The target is the Mth938-like domain-containing protein from Legionellaceae.

Target sequence: MEIQLESTEPHTIRSYSDQSVLVSDKTLYHSCIISRQSIQTTWPIHTIEELTVDHLAALLQDKPDVIILGHTGKPTLLPHIASELSKQKIGIECMPLGAACRTFNVLLSEHRAVVLGIILAG

Starting antibody Fv, numbered sequentially along each chain: VH: EVQLVESGGGLVQPGGSLRLSCAASGFTFDIYEIHWVRQAPGKGLEWVASIFPYQNLTSYADSVKGRFTISADTSKNTAYLQMNSLRAEDTAVYYCARVEFSLSSLYSLIATNFYWGQGTLVTVSS VL: DIQMTQSPSSLSASVGDRVTITCRASQSIINDLAWYQQKPGKAPKLLIYSASTLQSGVPSRFSGSRSGTDFTLTISSLQPEDFATYYCQQYYNTPWTFGQGTKVEIK

Predicted starting complex, target first:
């Protein structure tokens, strides 16, 4: 893995809080999905426990190899969802929001097919 | 052995500005974050802000958003905290902390080392 | 925010005593908990990270343990240099949050 000192990717996450994320010079205050190709600003989920098939479909739209879910709640495992995505050779991992942003930015800078789902309570 | 030295503290009037520096030395190669944590006189510890320098990724406490800006110059191994619109409640000893990570599964980062500086005092009073 | 509830707020002990300090997190933080020692006018000194991993250079009389969201710092035989204030800290999520501290005083 090569660590870049500065990313030129326009969808690099620049800042986060438990209420917001800054990407592409916009502060987003609601749950969203970010990939190299798109920023989906309407993703109607407020906790990781609410994740449904429709929420997953939105995450899969840009055909990722890796899905990173960042949230502010307690540690959560998605064993059934992870098993289903593994059959399609897609990894999924849940993390605290800061870890998710860091991990997404690294994978994005390595030109991986990564999608970040950010789950905010508000 | 990593050593962190904060500087830039001092006496400033309300509404004023001050820039703190956190210079690191003695490190080996690592993936890291820099955090600022403050301690008001006789009080506990309060997290202020963080930066992941390689991606310029920042996060701020609600109490300082819009007034404080964290930044880093990786070529100088130094992080900064620009503090604007200072208030009396910002009076504290400001510590920098360096968290080093190693890589785990799916490129997850796990904290493996923590280093703290000695602190620098910021006093905001008329 | 993840609340860290630390107890007791102070205790008195003699050299040689076994001392325990507890910290409870308001949610699971797995093992992302650190313990610090702080003496007046000094920076916090890391004792333990990852709930139970002893920092290099810290005496083996210090130990940490976890049971669910309850964390314990133990000093097996208190020494004169151990009179200080102790803090727990979660680093699972930002903002980092700290316990309010436990002052360990000479009896």
């Amino acid at each position: 893995m090569e660590i870049q000192l500065e990313s030129t990717e326009p969808h690099t996450i620049r800042s986060y809080s438990d209420q917001s994320v800054l990407v592409s010079d916009k502060t987003l205050y609601h749950s969203c999905i970010i990939s190299r190709q798109s920023i989906q600003t309407t993703w109607p989920i407020h906790t990781i426990e609410e994740l449904t098939v429709d929420h997953l479909a939105a995450l899969l739209q840009d055909k990722p190899d890796v899905i990173i879910l960042g949230h502010t709640g307690k540690p959560t495992l998605l064993p059934h969802i992870a098993s289903e995505l593994s059959k399609q050779k897609i990894g999924i991992e849940c993390m605290p929001l800061g870890a998710a942003c860091r991990t997404f930015n690294v994978l994005l800078s390595e030109h991986r097919a990564v999608v970040l789902g950010i789950i905010l309570a508000g | 052995e990593v050593q962190l030295v904060e500087s830039g503290g001092g006496l400033v009037q309300p509404g004023g500005s001050l820039r703190l520096s956190c210079a690191a030395s003695g490190f080996t190669f690592d993936i890291y974050e820099i955090h600022w944590v403050r301690q008001a006189p006789g009080k506990g510890l309060e997290w202020v802000a963080s930066i992941f320098p390689y991606q310029n990724l920042t996060s701020y406490a609600d109490s300082v958003k819009g007034r404080f800006t964290i930044s880093a110059d990786t070529s100088k191994n130094t992080a900064y905290l620009q503090m604007n619109s200072l208030r009396a409640e910002d009076t504290a000893v400001y510590y920098c902390a360096r968290v080093e990570f190693s890589l785990s599964s799916l490129y997850s980062l796990i904290a493996t080392n923590f280093y703290w500086g000695q602190g620098t005092l910021v006093t905001v009073s008329s | 925010d993840i609340q860290m509830t630390q107890s007791p707020s102070s205790l008195s002990a003699s050299v040689g005593d076994r001392v325990t300090i507890t910290c409870r997190a308001s949610q699971s933080i797995i093992n992302d908990l650190a313990w610090y020692q702080q003496k007046p006018g000094k920076a916090p000194k890391l004792l333990i990270y990852s709930a139970s991993t002893l920092q290099s250079g810290v005496p083996s009389r210090f130990s940490g343990s976890r049971s669910g969201t309850d964390f314990t710092l133990t000093i097996s035989s208190l020494q004169p240099e151990d009179f200080a204030t102790y803090y727990c800290q979660q680093y699972y999520n930002t903002p980092w949050t700290f316990g309010q501290g436990t002052k360990v005083e000479i009896k």

Every structure and binding effect here was computed, not measured.

## Trial 1: VH L106->H + S108->W

In CDR-H3, VH L106 packed against target E93, while VH S108 only grazed target E93 and M95. With these swaps, predicted binding suffered badly. The variant could not be placed reliably, so there were no new contacts to read. Tryptophan may have been too bulky, but the histidine could equally have been responsible.

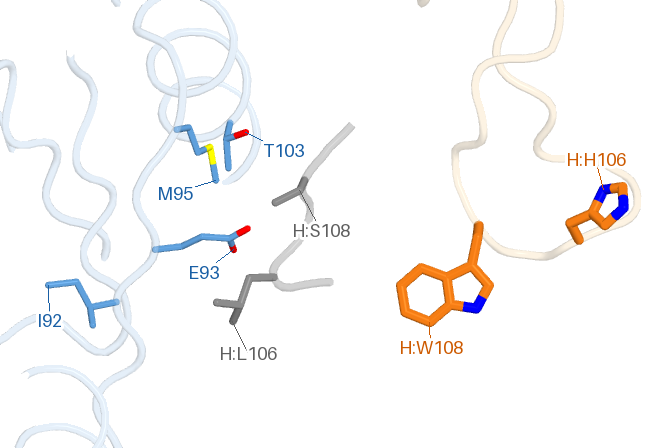
VH L106->H + S108->W overlaid on the earlier pose near target E93 and M95, with old side chains gray, new ones orange and target residues blue. Only one of the repeated predictions is pictured each time, with dashes for its possible hydrogen bonds; the text goes by what most predictions agree on, which may be fewer bonds.

## Trial 2: VH I31->E + L57->Y + Y107->E

VH I31 had no steady contact. VH L57 nestled among target I13, R14, S15, Y16, C101 and R102, and VH Y107 packed on target L107 and hydrogen-bonded to R112. For this binder, the combination was predicted to hinder binding severely, and no trustworthy pose emerged. Tyrosine may have overfilled the leucine's site, or glutamate may have been a poor neighbor for target L107. The swaps could not be judged separately.

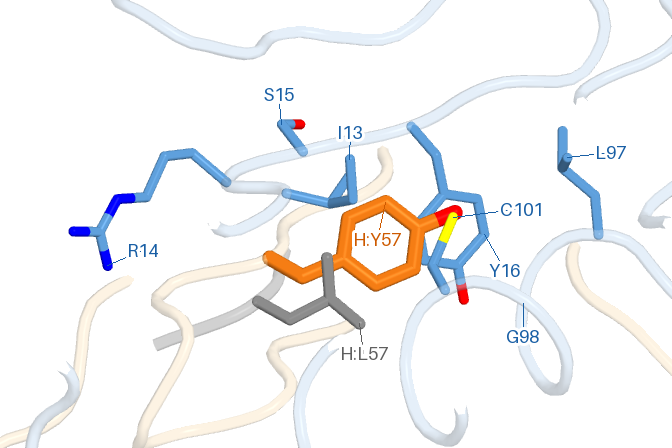
VH L57->Y overlaid on the earlier pose, among target I13 through Y16, L97, G98 and C101.

## Trial 3: VH S50->V

VH S50, in CDR-H2, just brushed target Y16. Bearing valine there, the binder was expected to bind far less strongly, and its placement became uncertain. So light a contact doesn't explain the loss, though a branched side chain may have crowded the neighboring binder residues.

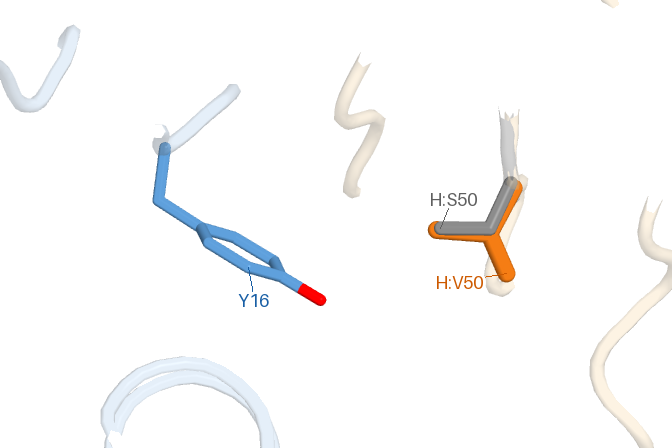
VH S50->V overlaid on the earlier pose beside target Y16.

## Trial 4: VH N56->S + VH S108->R + VL I30->L

VH N56 grazed target R14, VH S108 grazed target E93 and M95, and VL I30 packed on target P75. The computed verdict was a large gain, and this became the running best.

VH R108 formed a salt bridge with target E93 and packed on E93 and M95, while the other swapped positions kept their earlier contacts. The VH Q55 backbone gained a hydrogen bond to target R14, and VL T94 gained one to Y16. VH D62 no longer sat near the like-charged target D18, and VH L106 stopped packing on E93. Arginine's reach and positive charge plausibly suited this acidic spot, but the credit belonged to the set.

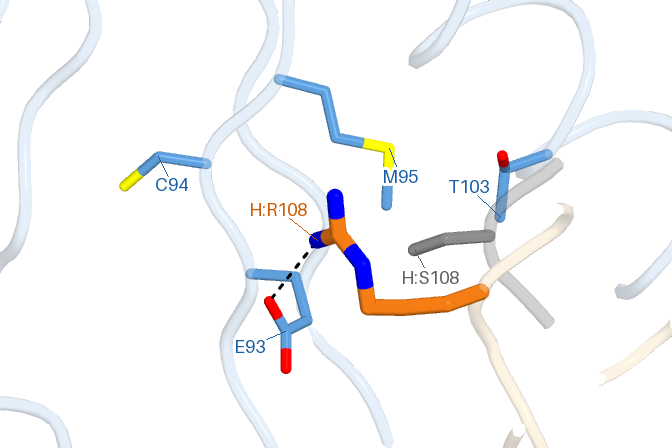
VH S108->R with target E93, C94, M95 and T103.

## Trial 5: VH S59->M + VL L30->M

VH S59 packed on target Y16 and hydrogen-bonded to its backbone, and VL L30 rested on target P75. The variant was predicted to be less able to bind.

VH M59 packed on target S15 and Y16 without the hydrogen bond, and VL M30 lost steady contact. The pose shifted, gaining contacts with target N105 and V106 but losing others with I13, R14 and R102. Losing the serine hydroxyl, the leucine packing or both probably loosened the fit.

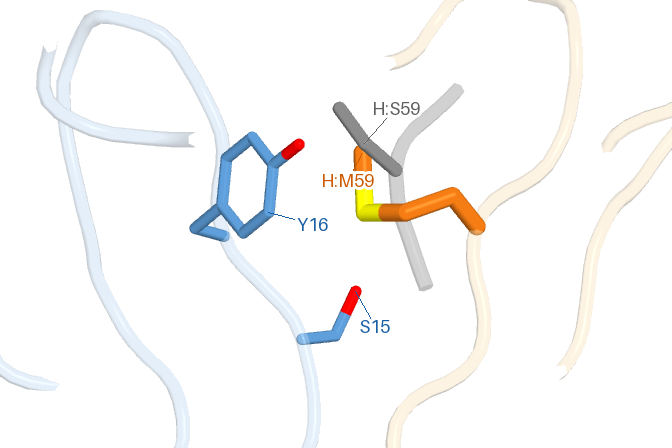
VH S59->M beside target S15 and Y16.

## Trial 6: VL T94->V

VL T94, in CDR-L3, hydrogen-bonded to target Y16. With valine, predicted affinity fell below the running best. VL V94 packed on Y16 instead, and VH R108 lost its packing on target M95. Valine is nearly threonine's shape with a methyl replacing the hydroxyl, so the polar contact likely mattered.

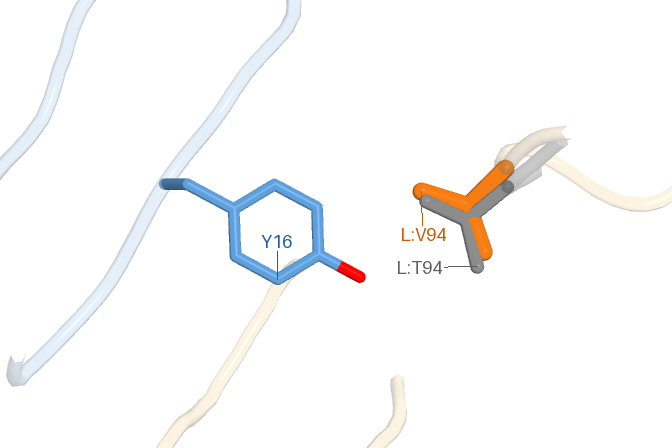
VL T94->V beside target Y16.

## Trial 7: VH Y54->L + R108->K

VH Y54 packed on target L5, V106 and S109 and hydrogen-bonded to S109. VH R108 paired with target E93 and packed on E93 and M95. Modelled binding was essentially unaffected, and the running best stayed.

VH L54 had no steady contact, while VH K108 kept its hold on E93 but let go of M95. Unless the swaps offset each other, this suggested that the tyrosine was dispensable here and that positive charge was the main need at VH 108.

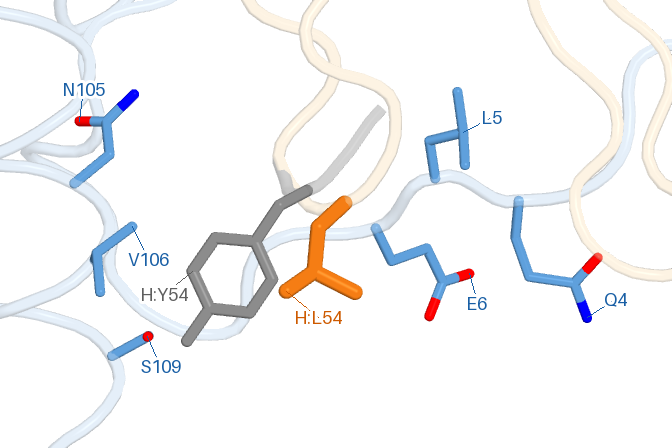
VH Y54->L near target L5, N105, V106 and S109.

## Trial 8: VH Q55->S

VH Q55 packed on target S7, T12 and N105, hydrogen-bonded to T12 and S109, and bonded to R14 through its backbone. Serine was predicted to help binding and was carried forward.

VH S55 simply packed on and hydrogen-bonded to target N105, and VH R108 lost packing on target E93 and M95. Fewer contacts thus gave a better result, perhaps because a short hydroxyl side chain met N105 without a flexible glutamine having to be pinned down.

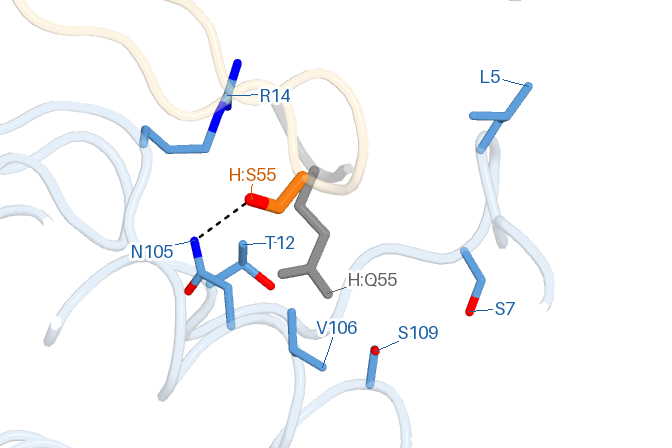
VH Q55->S near target S7, T12, R14, N105 and S109.

## Trial 9: VH L106->I + VL Y92->W

VH L106 by now only skimmed target L107 and R112, while VL Y92 packed on target P75 and P96. Carrying both swaps, the binder was expected to bind about as strongly, and neither was kept. Both new residues repeated the old contacts. Aromatic rings pack well against proline, and the larger ring apparently added little.

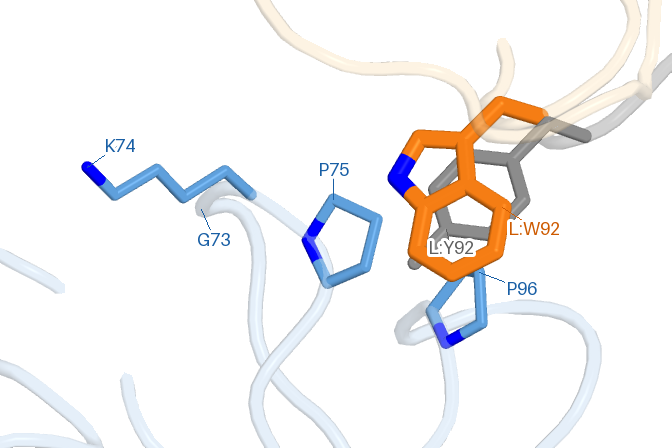
VL Y92->W with target G73, K74, P75 and P96.

## Trial 10: VH P53->V + L106->S

VH P53 had no steady target contact, and VH L106 still only skimmed target L107 and R112. The prediction was a gain, making this the running best.

VH V53 also stayed off the target, and VH S106 barely reached target E93. Nearby, VH Y107 traded packing on E93 for packing and a hydrogen bond with target R112. VH R108 regained target M95, while VH Y54 lost packing on target S109. The benefit was probably indirect, with either swap letting a loop settle differently.

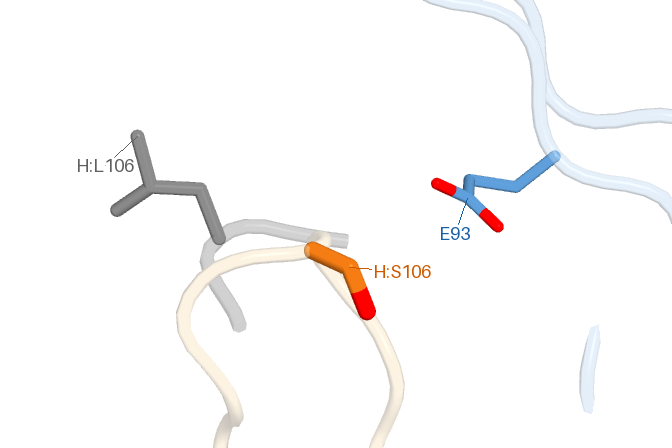
VH L106->S near target E93, with the old binder overlaid on the new pose.

## Trial 11: VL Y92->F

VL Y92 lay against target P75 and P96. The phenylalanine variant was predicted to be about as able to bind, and tyrosine stayed. VL F92 packed on the same prolines. Together with the tryptophan result, this suggested that the ring mattered more than the hydroxyl.

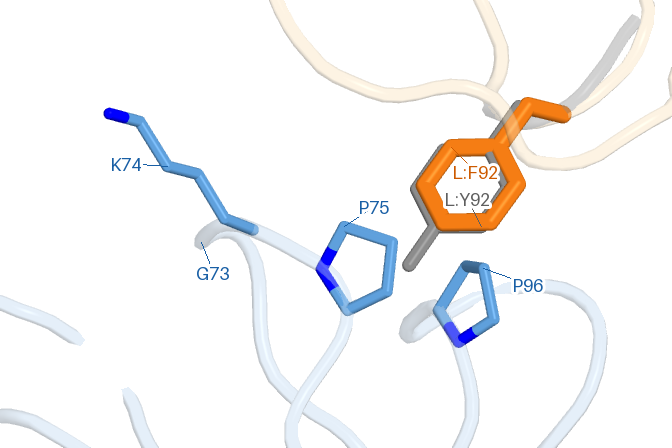
VL Y92->F with target G73, K74, P75 and P96.

## Trial 12: VH S55->N

VH S55 packed on and hydrogen-bonded to target N105. With asparagine, predicted affinity dropped far below the running best.

VH N55 kept those interactions and added packing on target T12, while VH Y107 lost its packing on target L107. The contacts don't account for so large a drop. Since glutamine had also trailed serine, an amide may have fitted awkwardly here.

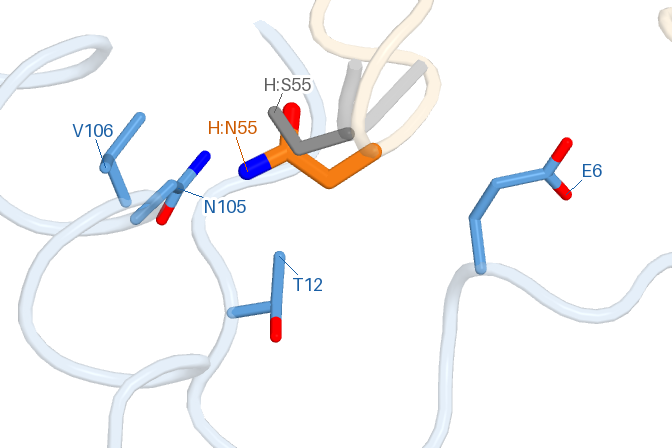
VH S55->N near target E6, T12, N105 and V106.

## Trial 13: VH E33->S

VH E33, in CDR-H1, formed a salt bridge with target R102. On changing it to serine, modelled binding suffered heavily and no dependable pose remained. Serine has neither glutamate's charge nor its reach, so this lone swap pointed to the salt bridge as an anchor.

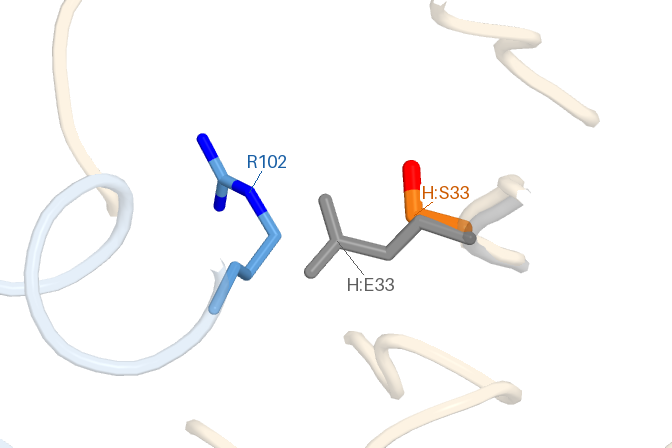
VH E33->S overlaid on the earlier pose beside target R102.

## Trial 14: VH Y54->S + VL L30->S + VL T94->D

VH Y54 packed on target V106 and hydrogen-bonded to S109, VL L30 packed on target P75, and VL T94 hydrogen-bonded to target Y16. Together, the swaps were predicted to hinder binding.

VH S54 only grazed target E6 and S7, VL S30 lost steady contact, and VH F101 stopped packing on target R102. VL D94 still hydrogen-bonded to Y16 and also packed on it. Lost packing was a plausible cause, though VH Y54 had seemed dispensable earlier and the added negative charge could also have contributed.

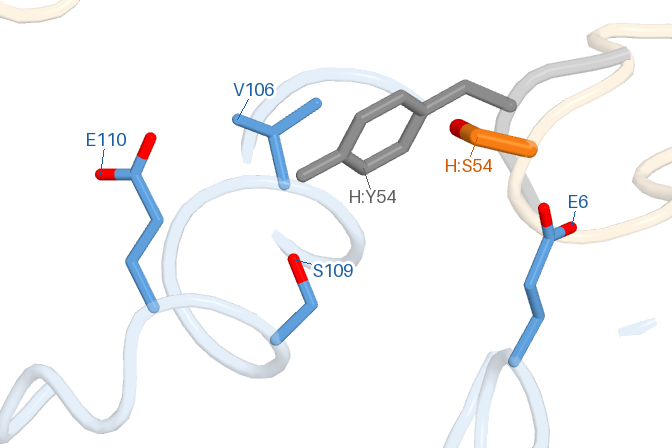
VH Y54->S near target E6, V106, S109 and E110.

## Trial 15: VH S55->A

VH S55 again began with its packing and hydrogen bond to target N105. Bearing alanine, the binder was expected to bind less strongly. VH A55 kept the packing and gained a backbone hydrogen bond to target R14, but lost the bond to N105. Alongside the amide results, this suggested that the position needed both small size and a hydroxyl.

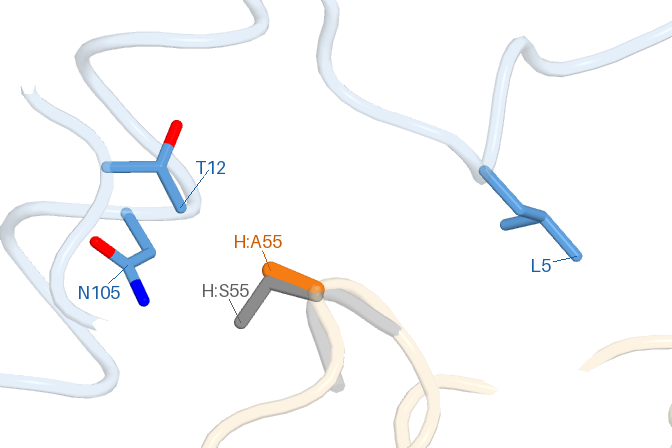
VH S55->A near target L5, T12 and N105.

## The overall best design

The best design came from trial 10 and carried VH P53->V + N56->S + Q55->S + L106->S + S108->R, plus VL I30->L. Its interface was confidently modelled, and its predicted binding was far better than the start's.

Final sequence: VH: EVQLVESGGGLVQPGGSLRLSCAASGFTFDIYEIHWVRQAPGKGLEWVASIFVYSSLTSYADSVKGRFTISADTSKNTAYLQMNSLRAEDTAVYYCARVEFSLSSSYRLIATNFYWGQGTLVTVSS VL: DIQMTQSPSSLSASVGDRVTITCRASQSILNDLAWYQQKPGKAPKLLIYSASTLQSGVPSRFSGSRSGTDFTLTISSLQPEDFATYYCQQYYNTPWTFGQGTKVEIK

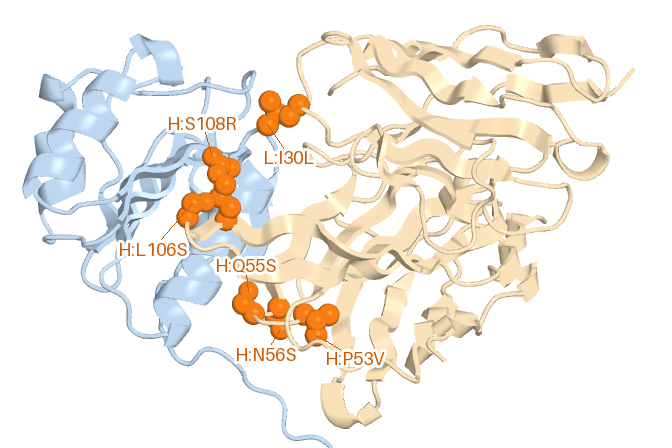
The final complex, with the target pale blue, the binder pale orange and side chains that differ from the start as orange spheres.

## What the predictions favored

The predictions favored charge pairing at target R102 and E93. R102 took glutamate at VH 33, with VH F52, L57, F101 and L109 packed around it. E93 took a long cation at VH 108, where arginine also packed on target M95 and hydrogen-bonded to the C94 backbone.

Along target R14 to Y16, the favored arrangement was backbone pairing through VH T58, with leucine at VH 57 and small hydroxyl side chains at VH 59 and VL 94. Target N105 preferred serine at VH 55. Target P75 and P96 accepted each aromatic tried at VL 92, with leucine at VL 30 alongside, while VH Y107 covered target L107 and R112.

The clearest things to avoid were removing the VH E33 charge, putting valine at VH 50 or VL 94, and replacing VH S55 with an amide or alanine. Bulkier residues at VH 57 and 59, tryptophan at VH 108 and glutamate at VH 107 also looked unfavorable, but were tried only alongside other swaps.